Side-chain swaps in a minibinder against a nuclear transport factor 2 family protein

An arginine stands beside a phenylalanine and a leucine on one helix of the target, a nuclear transport factor 2 family protein from Chromatiaceae, placing a positive charge next to a hydrophobic patch. A 63-residue minibinder meets this site with its first two helices. All structures and outcomes here are model predictions, and experiments might show otherwise.

Target: MSNHPLALVERYLDALQDHDYDRARHCLADRDFHYESPIGSYDSADEFVRFVALSGGILQRIERRHCFVDGDHVCHWLVLVTQLSEHLATAAVQWAQVRAGRIARIELLFDAHRYRLLFPENASDA

Starting binder: GDEEKEKIFDLLEQMQEAAIKSGDADILLFVVYLIPKVAEMLREGVDKKEIKKMLEKILKKIQ

The two are predicted to dock like this:
């Protein structure tokens, strides 16, 4: 097996880019999975992939600017390019943790300003 | 149980299709961000019937 954690995470990213959600799902842990981002979190890989598949059609390309690997940890500097052009391209950092040959944790960080404008969370505004 | 959840997914799929057909980037972006918001509402235990009602209203505005 080559550099398995990086290869696994790259396979996951390739699957998302190709809209192959079955292949993406097979990269993720069946149990004890967690995904976290500024706009959502999931404790089930099945549920995560189902929601990602709903919105994934606008994803055109995942550019990989750079990555770092430290044992079972893989961190990517990404640009998520949508079919709506560079106006919706989003720079992101993804931290993935591999366990037992599967991705067990994904933490995605990006600027969520537009999301917060659409869905204000502060119920105390009244 | 899961019947209401499946209807929510069906509505989200219809919304994505409608947003794409609209050709309006603002509508498409709104729907793309609505999807993780619905996931959050489900995880927080918001009543599935209320989520469905909300999505039905939004879908009518998009179509």
């Amino acid at each position: 097996m080559s550099n398995h954690p990086l290869a696994l995470v790259e396979r996951y990213l390739d699957a998302l880019q190709d809209h192959d959600y079955d292949r993406a799902r097979h990269c993720l842990a069946d149990r004890d999975f967690h995904y976290e981002s500024p706009i959502g979190s999931y404790d089930s890989a099945d549920e995560f992939v189902r929601f990602v598949a709903l919105s994934g059609g606008i994803l055109q390309r995942i550019e990989r600017r750079h990555c770092f690997v430290d044992g079972d940890h893989v961190c990517h500097w990404l640009v998520l390019v949508t079919q709506l052009s560079e106006h919706l391209a989003t720079a992101a950092v993804q931290w993935a943790q591999v366990r037992a040959g599967r991705i067990a944790r994904i933490e995605l960080l990006f600027d969520a300003h537009r999301y917060r404008l659409l869905f204000p969370e502060n119920a105390s505004d009244a | 149980g899961d019947e209401e959840k499946e209807k929510i997914f069906d509505l989200l799929e219809q919304m994505q299709e409608a947003a794409i057909k609209s050709g309006d980037a603002d509508i498409l972006l709104f729907v793309v961000y609505l999807i993780p918001k619905v996931a959050e509402m489900l995880r927080e235990g918001v009543d599935k019937k209320e989520i469905k009602k909300m999505l039905e209203k939004i879908l009518k505005k998009i179509q």

Each variant carries swaps in the binder and is compared with the reference, the best design so far.

With lysine in place of Phe9, asparagine in place of Gln16 and alanine in place of Pro36, the binder's predicted hold is far weaker. Originally, Phe9 lies against target Arg50, Phe51 and Leu54, Gln16 hydrogen-bonds to that leucine's backbone, and Pro36 touches target Ile39. The variant cannot be placed reliably, and no single swap can be blamed.

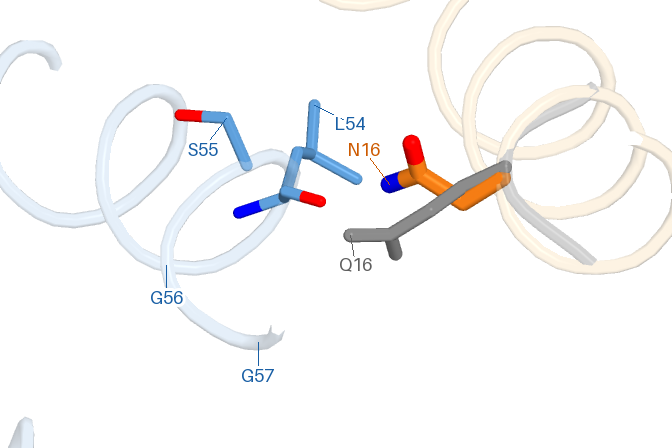
Asparagine (orange) in place of Gln16 (gray), overlaid on the earlier pose, with target Leu54 through Gly57 (blue). Throughout, dashed lines are the polar contacts of just the one model drawn; the discussion ignores those that don't recur across predictions.

In terms of predicted binding, asparagine in place of Pro36 is an improvement. This second-helix position keeps target Ile39, adds Gly40 and hydrogen-bonds to Tyr42, while binder Asp26 gains a salt bridge to target Arg114. The polar contacts may help, as may removing a helical proline. This variant becomes the reference.

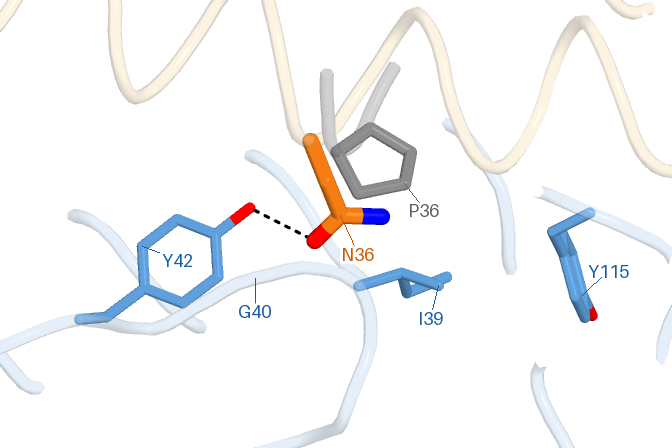
Asparagine in place of Pro36, with target Ile39, Gly40 and Tyr42.

For aspartate in place of Phe9, the computed binding outlook is strongly negative. No dependable pose emerges, probably because nothing replaces the first helix's aromatic cover over target Phe51 and Leu54.

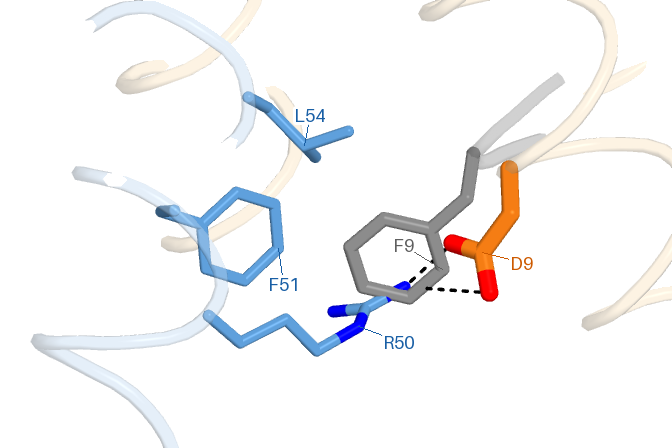
Aspartate in place of Phe9, with target Arg50, Phe51 and Leu54.

Lysine in place of Phe9, valine in place of Leu28 and proline in place of Asn36 are predicted to yield a far looser binder. Its position is uncertain, but it lacks both the ring that covered target Phe51 and the amide that bonded to target Tyr42.

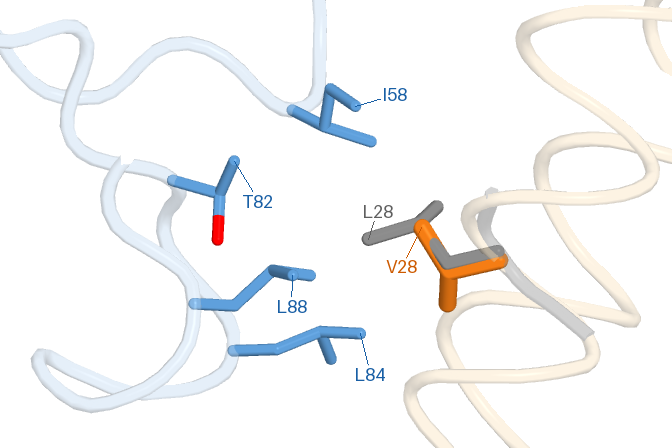
Valine in place of Leu28, overlaid on the earlier pose, with target Ile58 and Leu84.

Relative to the reference, serine in place of Ile20, arginine in place of Leu28, glycine in place of Phe30 and glutamate in place of Arg43 make a poorer predicted binder. The pose shifts. Arg28 bonds to the backbone of target Gln83, but it and Ser20 lose target Ile58, and Gly30 only grazes target Phe119. Glu43 trades a salt bridge with target Glu47 for likely repulsion from target Asp43.

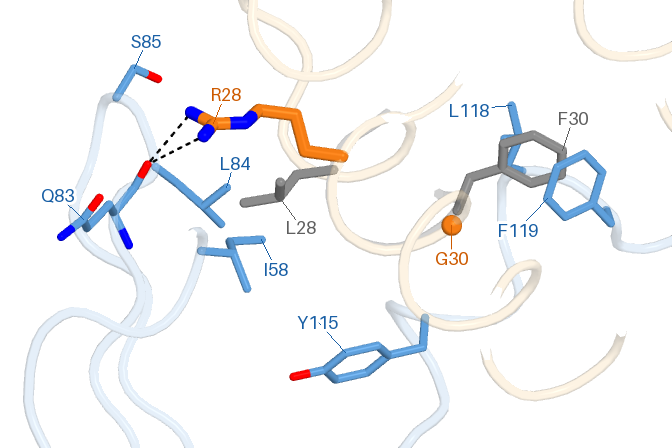
Arginine in place of Leu28 and glycine in place of Phe30, with target Gln83, Leu84 and Phe119.

With histidine in place of Phe9 and glutamate in place of Asp26, the modelled hold is much weaker. Glu26 preserves the contacts with target Arg114 and Leu118, whereas the more polar His9 loses target Leu54. That suggests lost hydrophobic cover, although neither swap is isolated.

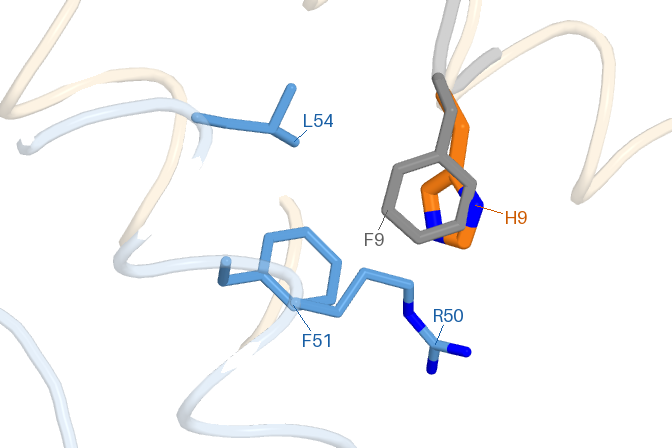
Histidine in place of Phe9, with target Arg50, Phe51 and Leu54.

For predicted binding, leucine in place of Gln16 is a step backward. This first-helix position exchanges a hydrogen bond to the backbone of target Ser55 for packing against Ser55 and Ile58, apparently a poor trade in this setting.

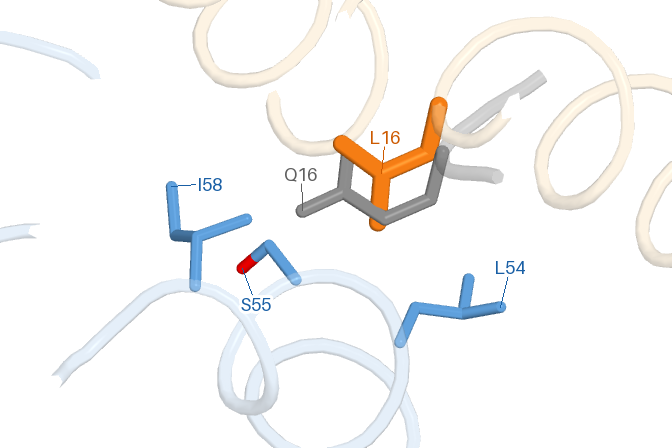
Leucine in place of Gln16, with target Ser55 and Ile58.

For isoleucine in place of Phe9, aspartate in place of Gln16 and tryptophan in place of Phe30, the computed outlook is strongly negative. In a shifted pose, Trp30 reaches target Leu118 as well as Phe119, but Ile9 loses target Arg50 and Phe51, and Asp16 lacks the glutamine's hydrogen bond.

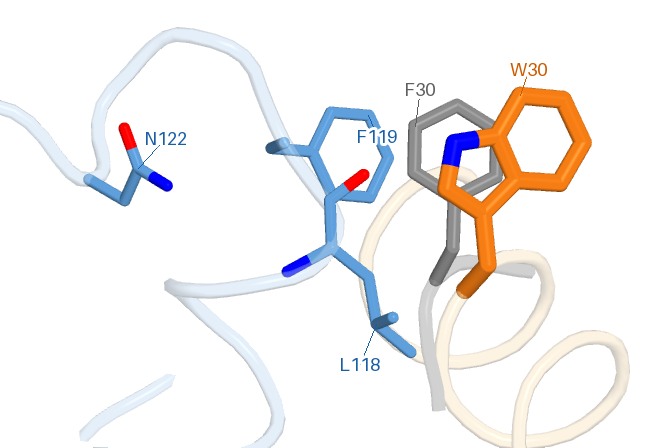
Tryptophan in place of Phe30, with target Leu118, Phe119 and Asn122.

Isoleucine in place of Ala39 is expected to yield a looser binder. The larger second-helix side chain adds target Glu47 and Arg50 to its contacts with Tyr42 and Phe51. However, binder Phe9 loses target Phe51, and binder Glu6 loses its salt bridge to target Arg50. The two bulky residues may compete for one patch.

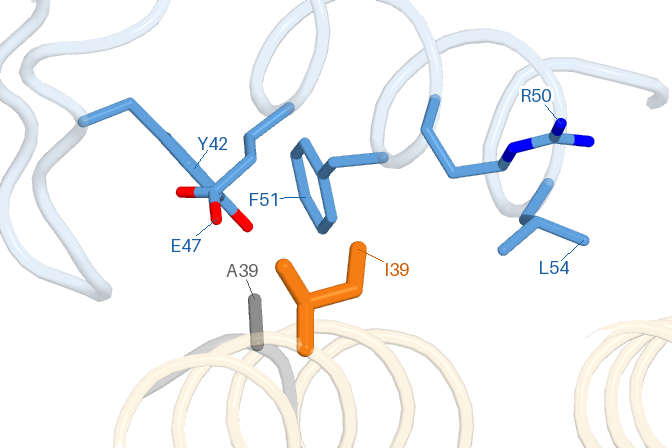
Isoleucine in place of Ala39, with target Tyr42, Glu47, Arg50 and Phe51.

Relative to the reference, leucine in place of Gln16 and valine in place of Leu28 make a better predicted binder. Leu16 again meets target Ser55 and Ile58, and Val28 retains target Ile58 and Leu84. Since Leu16 alone is unfavorable, valine makes the difference here, perhaps by leaving it room around their shared partner. Both swaps are carried forward.

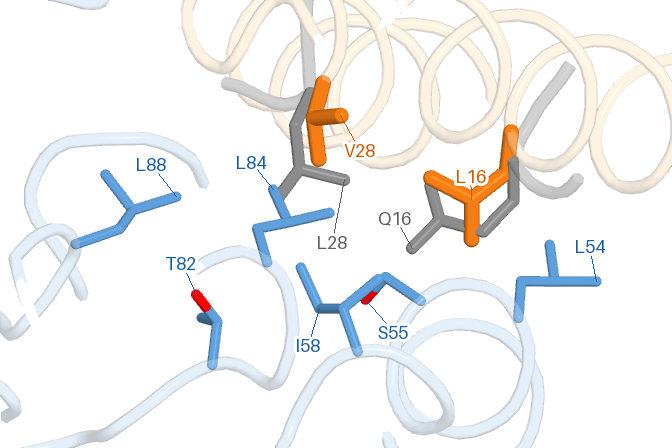
Valine in place of Leu28 and leucine in place of Gln16, with target Ser55, Ile58 and Leu84.

With aspartate in place of Phe9, isoleucine in place of Ala39 and glutamate in place of Leu42, the predicted hold is stronger. Asp9 and Glu42 both form salt bridges with target Arg50, whereas Leu42 only brushed target Phe51. The first two swaps each fared poorly alone. Together, Ile39 plausibly takes over the cover of target Phe51 and frees binder position 9 for a charge, though Glu42's share cannot be separated. All three enter the reference.

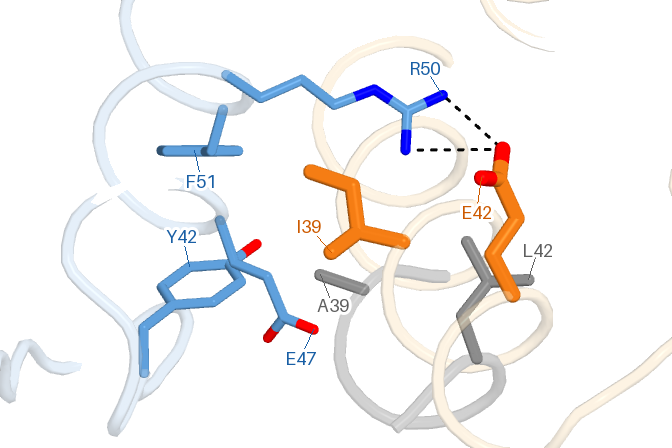
Isoleucine in place of Ala39 and glutamate in place of Leu42, with target Tyr42, Arg50 and Phe51.

In terms of modelled binding, phenylalanine in place of Leu29 with lysine in place of Ile39 is a large step backward. No trustworthy pose results. The ring may crowd the leucine's niche among target Leu84, Arg114 and Leu118, and lysine would bring positive charge toward target Arg50.

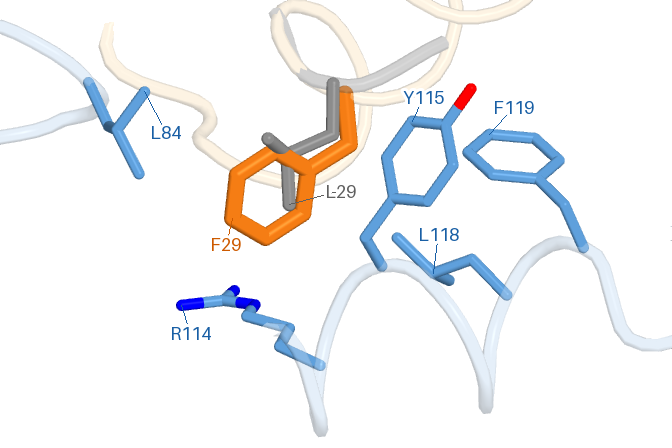
Phenylalanine in place of Leu29, overlaid on the earlier pose, with target Leu84, Arg114 and Leu118.

For serine in place of Ile20, leucine in place of Asp26 and isoleucine in place of Val28, the predicted outlook is strongly negative. Ser20 hydrogen-bonds to target Gln83 but gives up Ile58, Leu26 forfeits the salt bridge to target Arg114, and Ile28 still touches target Leu84. Either loss could matter.

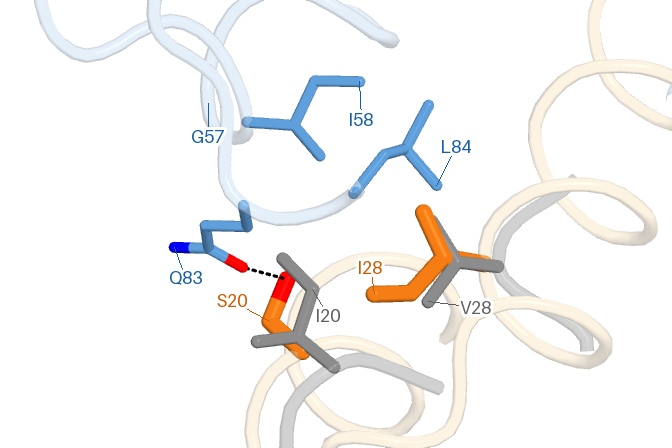
Isoleucine in place of Val28 and serine in place of Ile20, with target Ile58, Gln83 and Leu84.

Valine in place of Ala25 yields a binder computed to be about equivalent to the reference. It keeps target Leu84 and additionally reaches Arg114, without evident benefit, and is not retained.

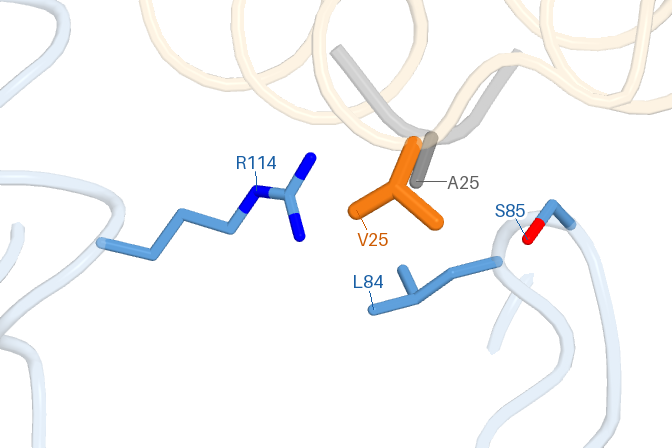
Valine in place of Ala25, with target Leu84, Ser85 and Arg114.

Relative to the reference, leucine in place of Glu13, isoleucine in place of Val32, aspartate in place of Asn36 and glutamine in place of Glu44 make a better predicted binder. Leu13 keeps target Leu54, Ile32 keeps target Phe51, and position 44 still has no lasting partner. Asp36 retains the bond to target Tyr42 but loses one to the backbone of target Ile39. These contacts do not explain the gain, though fuller hydrophobic cover may contribute. All four swaps are kept.

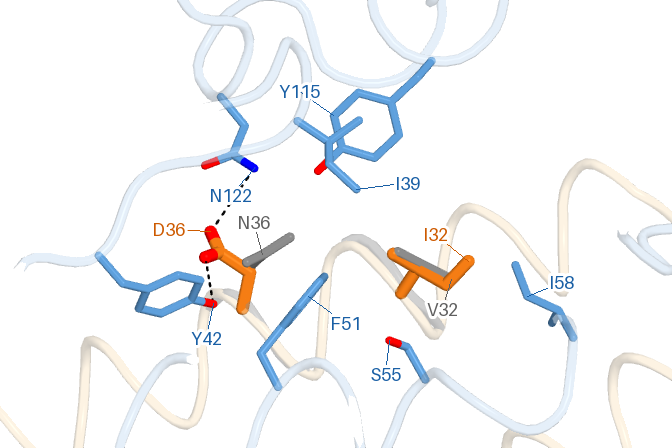
Aspartate in place of Asn36 and isoleucine in place of Val32, with target Ile39, Tyr42 and Phe51.

With tyrosine in place of Asp9, the expected hold is far weaker. A salt bridge to target Arg50 is removed, and the binder finds no convincing placement. With binder Ile39 present, there may no longer be room for a ring.

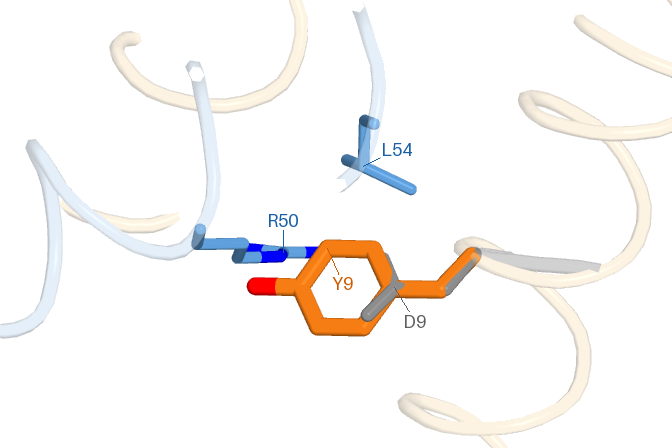
Tyrosine in place of Asp9, overlaid on the earlier pose, with target Arg50 and Leu54.

For predicted binding, isoleucine in place of Leu13 with glycine in place of Asp26 is a major step backward. The binder adopts a different pose, in which Ile13 leaves target Leu54 and Gly26 loses target Arg114 and Leu118. Glycine may also loosen the second helix.

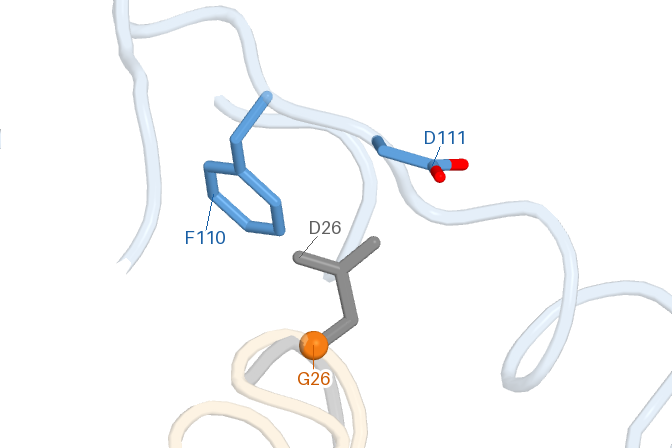
Glycine in place of Asp26, with the old binder overlaid on the new pose beside target Phe110 and Asp111.

The best design, predicted to bind far better than the start, is: GDEEKEKIDDLLLQMLEAAIKSGDADIVLFVIYLIDKVIEMERQGVDKKEIKKMLEKILKKIQ

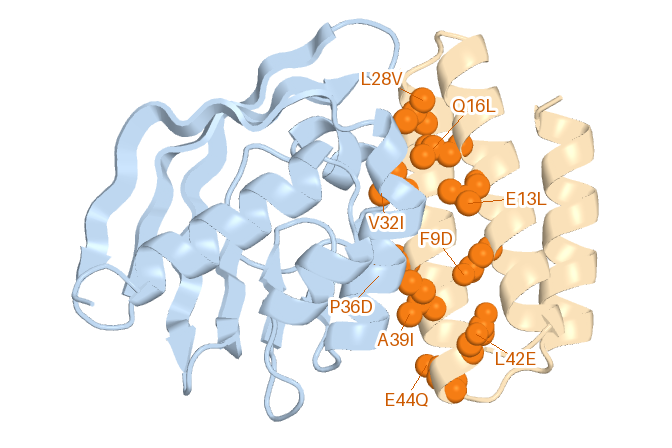
The final complex, with the target pale blue, the binder pale orange and side chains changed from the start as orange spheres.

The predictions favor hydrophobic cover over target Phe51 and Leu54, supplied by binder Leu12, Leu13, Ile32, Ile35 and Ile39. Aliphatic side chains at binder positions 16, 20, 28 and 29 extend it across target Ile58 and Leu84. Around this surface they favor acids: binder Asp9 and Glu42 for target Arg50, binder Asp26 for target Arg114, and aspartate or a neutral asparagine at binder position 36 to hydrogen-bond with target Tyr42.

They also favor choosing binder residues together: Leu16 with Val28, and either Phe9 with Ala39 or, better, Asp9 with Ile39 and Glu42. They disfavor proline at 36, an aromatic ring at 9 alongside Ile39, and removing Phe9 without replacing its packing. Designs that lose the acid at 26 or the isoleucine at 20 also fare poorly, although those swaps occur only in combination with others.